Designing a minibinder for an archaeal YHS domain-containing protein

Let's begin with a phenylalanine. It sits on a helix near the end of our target, a YHS domain-containing protein from Archaea, and several side chains of our 91-residue minibinder gather around it.

Here is the target: MGRIAKGQRCSVIGCDAPAVRSLPASKVLDAGLRVEKGRRAYLCREHYKEFKRRTKKERRIERWKFMAWI

And here is the starting binder: SPGEFKIDDDMTAKEFRKQMEKVVRAKLKFKGYSDKQIKEVFEEGEKILDKAQREVEAMGDDIDGDEIMDVFMKALPRFKKIIRKVKAKNS

The predicted pose of the binder on its target:
């Protein structure tokens, strides 16, 4: 019941694993993952790990900006 | 400051806010703000932080710590004006 509707599948083209995370589709597309059309992308565990890996540098930069700002 | 500020996939807005406030308090102490001034900053800024927290909570359970950070980042300019105002009052 939590973050993902029951039965939601991974949005990545060619994947039918259960989704474990939901996030803006624009962020996922910017990371280079091919996903079905929609406002939200739903990612299985493995594609979420890949998304995190691909965005590691950008996420680190944004976190440093935040820490400098506060 | 006790350890590093960590952003986790599973953290709540409340947990994020608690860590952020701890870091802000430490920075203010380092800059020479008194305990009274720090108390005033957080009293004056409480509504700003409450609003940001409510905005995150309204987004549902499917956001991560980086998304929470983005919401609080938008609130910081107004919060930083309060910090400067409290400093100026005691100059």
């Amino acid at each position: 019941m939590g973050r993902i509707a029951k039965g939601q599948r991974c949005s990545v083209i060619g994947c039918d694993a259960p989704a474990v995370r939901s996030l803006p589709a624009s962020k996922v597309l910017d990371a280079g993952l091919r996903v079905e059309k929609g406002r939200r992308a739903y990612l299985c565990r493995e594609h979420y790990k890949e998304f995190k890996r691909r965005t590691k540098k950008e996420r680190r930069i944004e976190r440093w900006k935040f820490m400098a700002w506060i | 400051s006790p350890g590093e500020f960590k952003i986790d996939d599973d953290m709540t807005a409340k947990e994020f806010r608690k860590q952020m406030e701890k870091v802000v308090r430490a920075k203010l102490k380092f800059k020479g703000y008194s305990d009274k001034q720090i108390k005033e900053v957080f009293e004056e800024g409480e509504k700003i932080l409450d609003k940001a927290q409510r905005e995150v909570e309204a987004m549902g359970d499917d956001i991560d710590g980086d998304e929470i950070m983005d919401v609080f980042m938008k609130a910081l300019p107004r919060f930083k004006k309060i910090i400067r105002k409290v400093k100026a009052k005691n100059s």

Every structure, and every gain, loss or tie we discuss, is a computational estimate rather than a measurement.

That phenylalanine is target F66, which forms a hydrophobic patch with M67, W69 and I70. Elsewhere, binder aspartates meet the target's arginines and lysines. Each candidate adds script-chosen mutations to the current lead, the best design so far. Mutations always refer to the binder.

Candidate 1 is V24Y + P77S. Binder V24, in helix 1, rests against target I70, and P77, in helix 3, against target W69. Grafting the pair onto the starting design loosens its predicted grip. No reliable bound arrangement emerges, so we can only infer that tyrosine is too bulky here, or serine too polar.

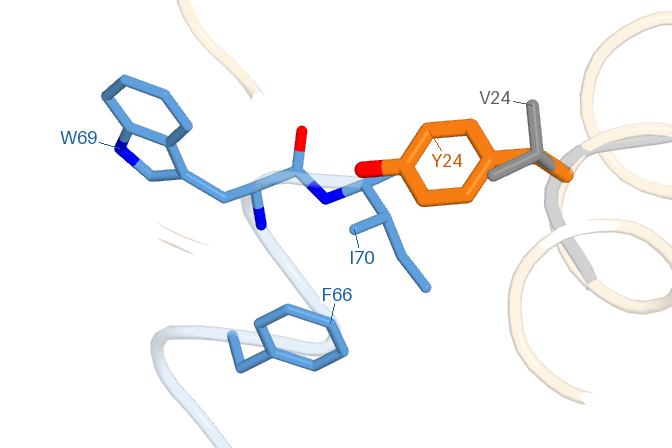
V24Y, overlaid on the earlier pose near target F66, W69 and I70, with the old side chain gray, the new one orange and target residues blue. Only one of the repeated predictions is pictured each time, with dashes for its possible hydrogen bonds; a bond that most other predictions lack is treated as absent in the text.

Candidate 2 is I7V + M73Y + L76P. Binder loop residue I7 touches target R63, while M73 and L76, in helix 3, both cover target F66 and W69. For this binder, the trio is predicted to hinder binding. Its placement becomes uncertain. Proline may disrupt the helix, though we cannot separate the three effects.

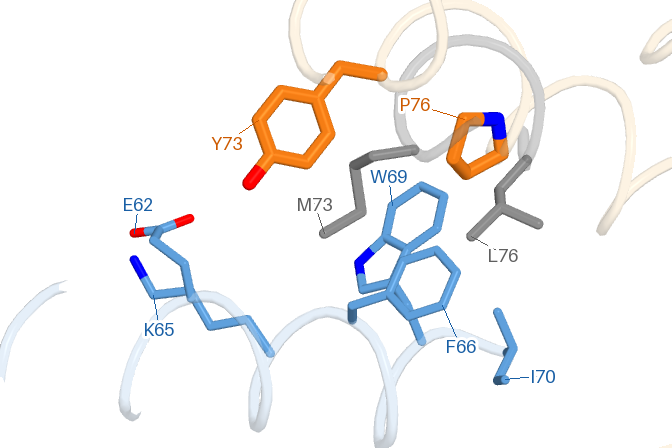
L76P + M73Y, overlaid near target E62, K65, F66, W69 and I70.

Candidate 3 is V24M + D70E + M73K. Binder V24 touches target I70, D70 in helix 3 pairs with target K27, and M73 lies against target K65, F66 and W69. Modelled binding improves, and this becomes the current lead. Binder M24 keeps its contact, while E70 loses the salt bridge. K73 still meets both target rings and adds a salt bridge to target E62. Lysine plausibly suits this boundary, offering a hydrocarbon stem to the rings and a charged tip to the acid.

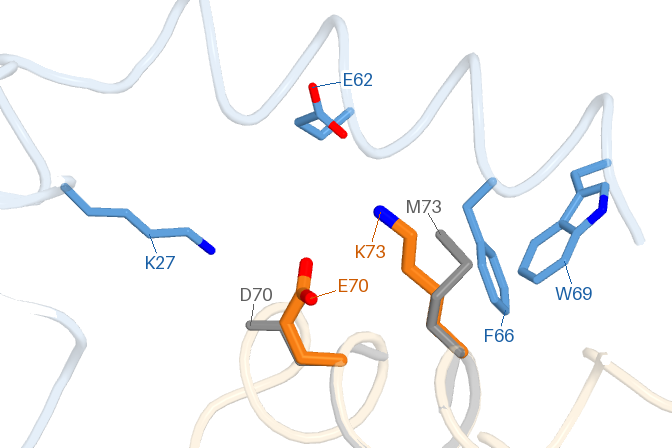
M73K + D70E, with target K27, E62, F66 and W69.

Candidate 4 is F5W + G60N + M69Y. In the binder's loops, F5 covers target F66, M67 and I70, and G60 grazes target R3. M69, in helix 3, nestles among target E62, R63 and F66. For predicted binding, the combination is strongly detrimental. We get no dependable complex, perhaps because the larger rings crowd target F66.

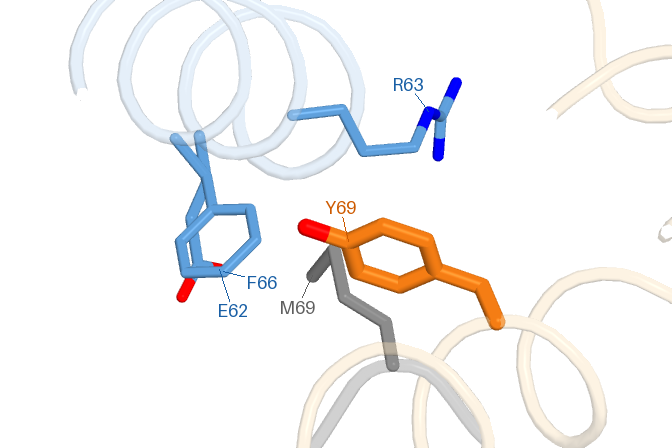
M69Y, with target E62, R63 and F66.

Candidate 5, M69K + P77D, changes that same methionine and the proline facing target W69. It is worth a look because it sharply impairs computed binding. The new contacts are unresolved, but both mutations put charges beside aromatic rings, where shedding water is probably costly.

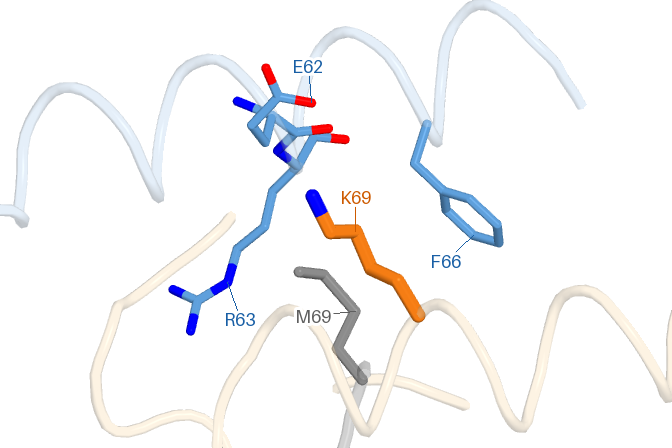
M69K, with target E62, R63 and F66.

Candidate 6 is A58D + M69F. Binder A58, in helix 2, brushes target R3, and M69 adjoins target F66. Adding these to the current lead weakens its expected hold. No clear binding position is found. Phenylalanine is still hydrophobic, so shape may matter at position 69, although the aspartate could also be responsible.

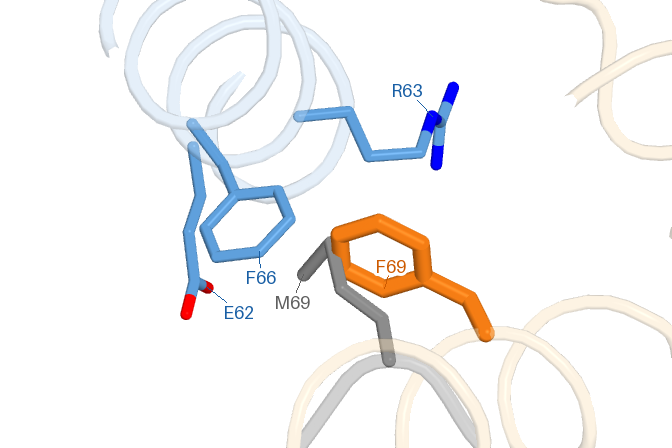
M69F, with target E62, R63 and F66.

Candidate 7 is G3L + D62N, both in loops. Binder G3 has no lasting contact, and D62 only skims target R21. Predicted binding improves greatly, and we carry both forward. Binder L3 still has no steady partner, but N62 meets target I4 and makes a backbone-to-backbone hydrogen bond with target S22. Nearby, binder M59 bonds to the backbone of target G2 and R3, and binder I63 settles against that glycine. Removing a charge may let this loop lie closer to the target's strand.

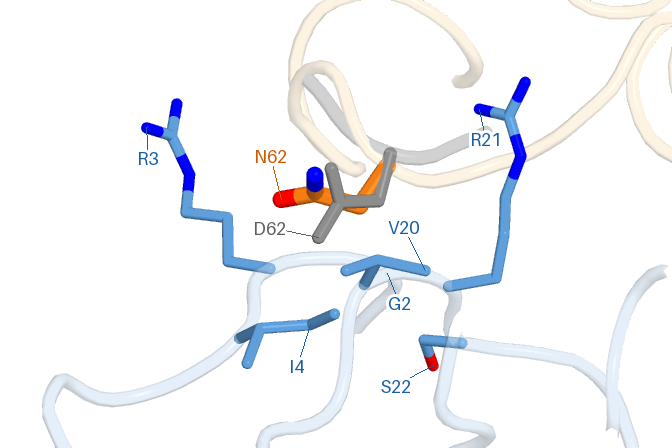
D62N, with target G2, R3, I4, V20, R21 and S22.

Candidate 8 is A58G + D64I + M69F. Binder A58 grazes the start of the target chain, loop residue D64 hydrogen-bonds to target Y48, and M69 adjoins target F66. Together they severely hinder modelled binding, and no trustworthy pose remains. M69F is again a suspect, but isoleucine cannot make the side-chain hydrogen bond, and glycine may loosen helix 2.

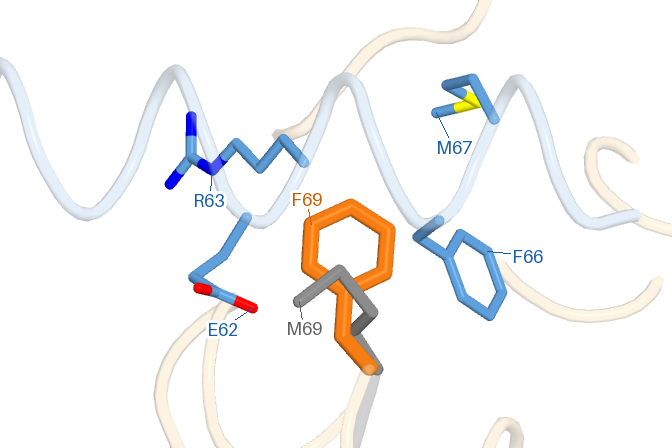
M69F, overlaid near target E62, R63, F66 and M67.

Candidate 9 is I63V + I82V. Binder I63 touches target G2 and bonds through its backbone to target R21, while I82, in helix 3, has no stable contact. Computed binding deteriorates sharply, and the complex is poorly defined. Each side chain loses just one carbon, and the contacts don't explain so large an effect.

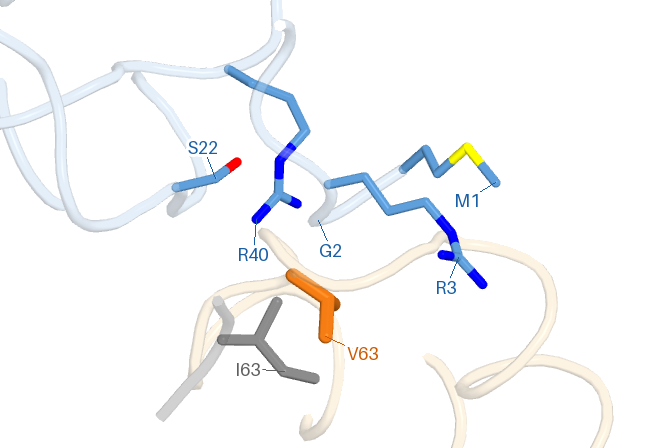
I63V, overlaid near target M1, G2, R3, S22 and R40.

Candidate 10 is I7V + K27L + K73R. Binder I7 meets target R63, binder K27 in helix 1 bonds to the backbone of target M67 and A68, and K73 bridges to target E62. The set is predicted to be highly detrimental. V7 keeps its contacts, but L27 loses the hydrogen bonds, and R73 keeps the bridge while leaving target W69. Binder M59 also loses its backbone bonds. Any of these losses could contribute.

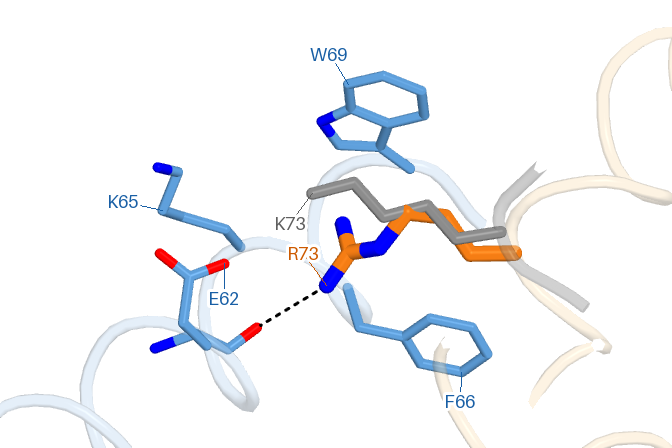
K73R, with target E62, K65, F66 and W69.

Candidate 11 is F5M + E70Q + K80M. Binder F5 covers the hydrophobic patch, E70 sits near the like-charged target E62, and K80, in helix 3, lies along target W69 and bonds to its backbone. This one greatly impairs modelled binding, with no settled pose. Losing a ring and a hydrogen bond may outweigh any relief from repulsion.

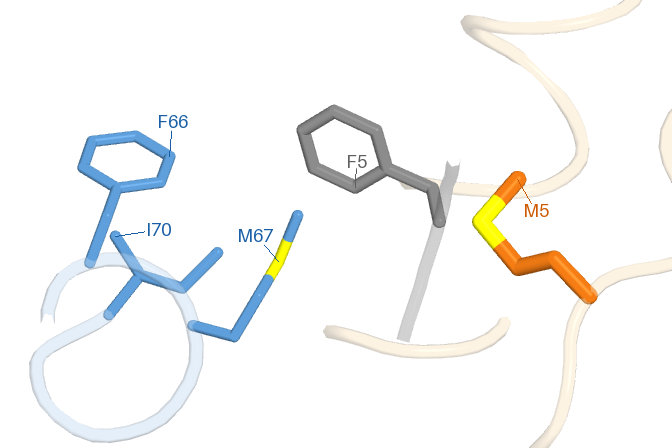
F5M, overlaid near target F66, M67 and I70.

Candidate 12 is Y33F + D64S. Binder loop residue Y33 has no steady target partner, and D64 bonds to target Y48. Grafting these on tightens the predicted grip, giving us a new current lead. F33 remains without a partner and S64 hardly reaches the tyrosine. However, binder D66 gains a salt bridge to target R59, and binder E67 trades target R40 for target K27 and L23. The benefit may come from this repositioning, despite lost contacts with target G2.

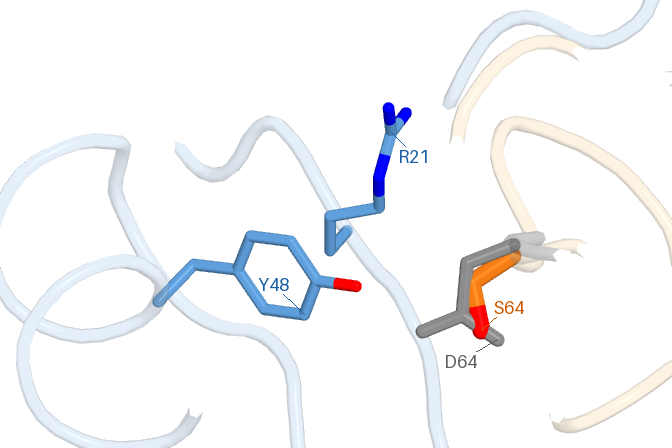
D64S, with target R21 and Y48.

Candidate 13 is E4R + K27R + D61W. In the binder's loops, E4 touches target M67 and D61 skims target G2 and R3. Binder K27 meets target M67 and I70. For this binder, the set is roughly neutral in predicted binding, so we leave it behind. W61 spreads across a surface including target I4, A19 and Y42, but R4 loses its contact, R27 leaves target I70, and binder N62 leaves target I4. Gains and losses may cancel.

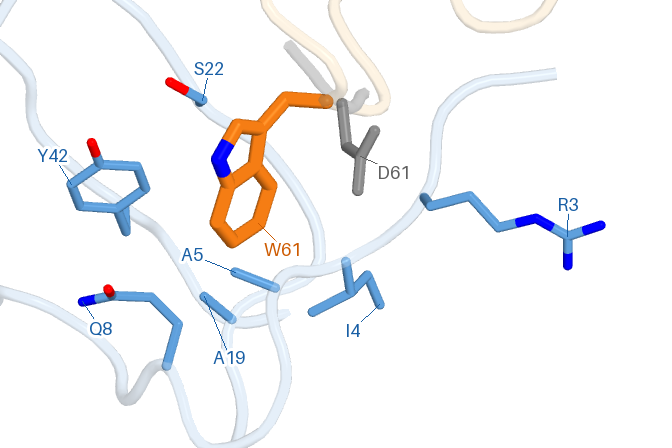
D61W, with target R3, I4, A5, Q8, A19, S22 and Y42.

Candidate 14 is M24F + I63Y + M69V. Binder M24 touches target I70, I63 now only brushes target S22 and R40, and M69 adjoins target F66. Expected binding deteriorates badly, and the binder cannot be placed with confidence. Valine may lack methionine's reach, or the new rings may not fit.

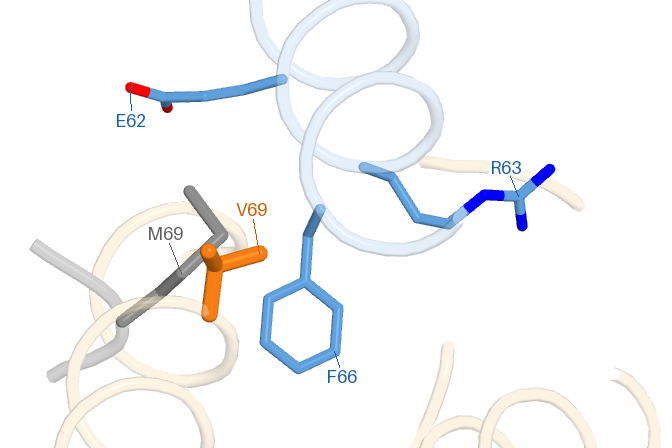
M69V, with target E62, R63 and F66.

Candidate 15, F5M + I63V, replaces the binder's ring over target F66 and M67 and the isoleucine near target S22. For computed binding, this is very detrimental, and the geometry is unresolved. Both mutations appear in earlier setbacks, so either could be costly, perhaps through poorer packing or an altered loop shape.

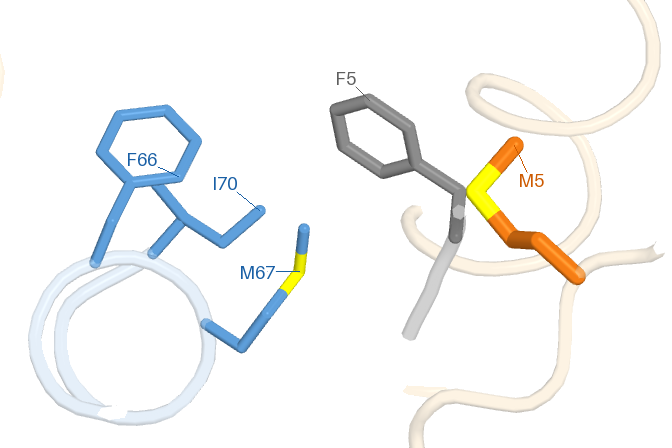
F5M, overlaid beside target F66, M67 and I70.

Candidate 16 is D9A + N62E. Binder loop residue D9 hydrogen-bonds to target Y48 and pairs with target K52, while N62 meets target I4, V20 and S22. The pair deserves attention because it heavily impairs predicted binding. Binder A9 holds neither partner, and the new glutamate turns to target R40, giving up the backbone pairing with target S22. Its new salt bridge apparently cannot repay these losses.

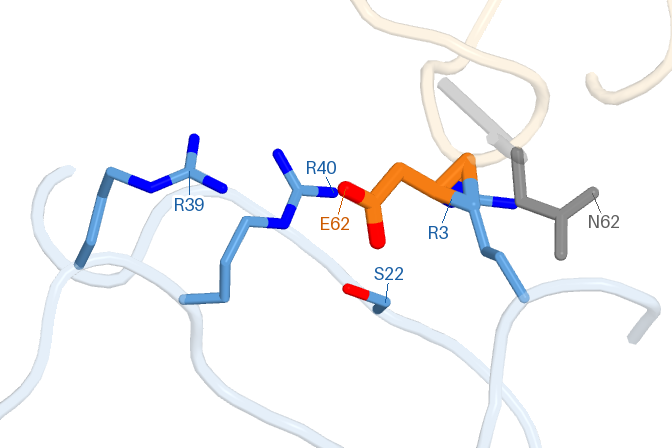
N62E, with target R3, S22, R39 and R40.

Candidate 17 is F5L + D9E, at the binder positions facing target F66 and M67, and target Y48 and K52, respectively. Adding them loosens the modelled grip. L5 keeps both neighbours, and E9 keeps the salt bridge but loses the hydrogen bond to target Y48. Binder I7 also loses its backbone bond to target R63. Glutamate may simply be too long here.

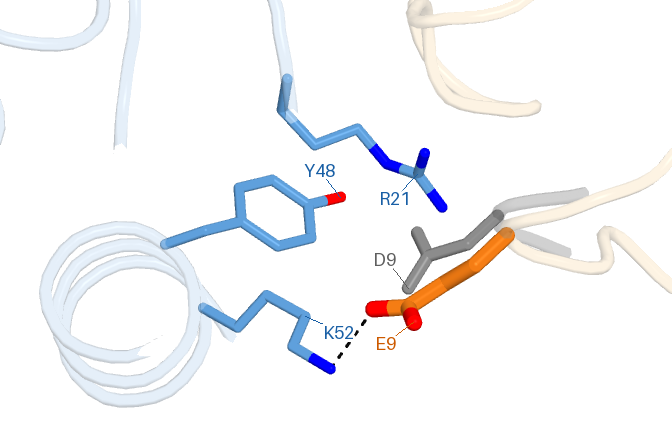
D9E, with target R21, Y48 and K52.

Candidate 18 is F5W + P77L. Binder F5 rests on target F66 and M67, and P77 on target W69. The pair is expected to hinder binding severely. Without a credible pose, we can only suggest that the patch prefers the original shapes to extra hydrophobic bulk.

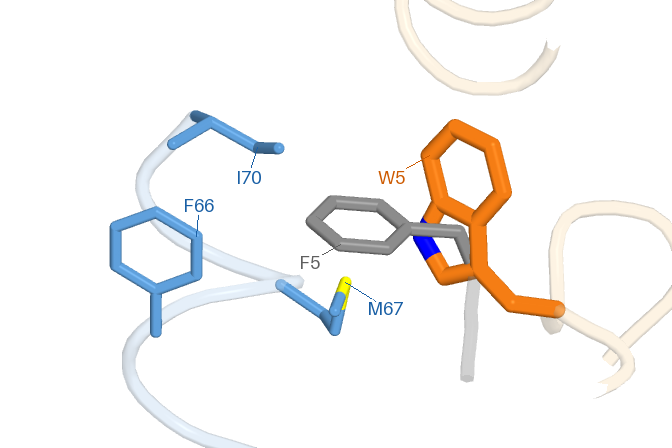
F5W, overlaid near target F66, M67 and I70.

Candidate 19 is F16Y + E70D. Binder F16, in helix 1, touches target F66, and E70 lies near target E62. Predicted binding deteriorates steeply, leaving the contacts uncertain. The starting design accommodates aspartate at 70, so a buried tyrosine hydroxyl seems the likelier cause.

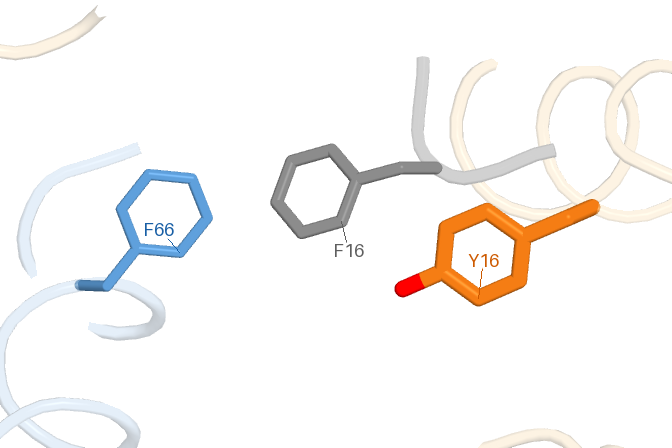
F16Y, overlaid near target F66.

Our best design overall is therefore candidate 12, with far better predicted binding than the start. It carries G3L + V24M + Y33F + D62N + D64S + D70E + M73K.

Here is its sequence: SPLEFKIDDDMTAKEFRKQMEKVMRAKLKFKGFSDKQIKEVFEEGEKILDKAQREVEAMGDNISGDEIMEVFKKALPRFKKIIRKVKAKNS

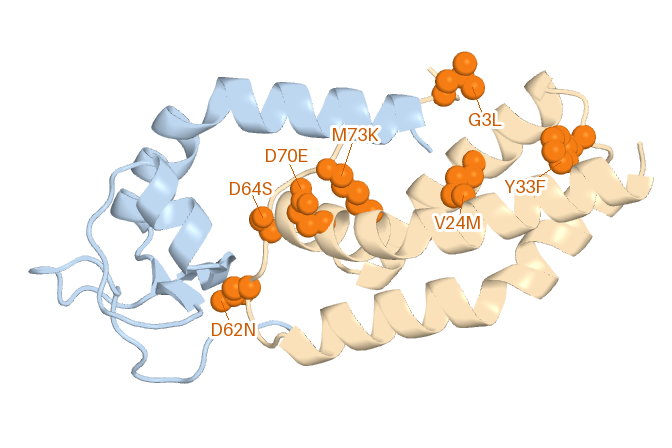
The whole final complex, with the target pale blue, the binder pale orange and side chains that differ from the start as orange spheres.

So what does this target want? Because mutations always come in groups, preferences at single positions remain inferences. The predictions favor a closely fitted hydrophobic cover for target F66, M67, W69 and I70, built from binder F5, F16, M20, M24, M69, L76 and P77. At its rim they favor lysines, with binder K27 and K80 bonding to the target's backbone and K73 pairing with target E62.

Beyond the patch, they favor a short acid at binder position 9 for target Y48 and K52, and acids at 10, 66 and 67 for other positive charges on the target. In the binder loop beside the target's strand, they favor neutral asparagine at 62, isoleucine at 63 and a small serine at 64. They argue against replacing binder F5, M69 or P77, putting a ring at 24 or a proline at 76, and trading backbone hydrogen bonds for an extra salt bridge.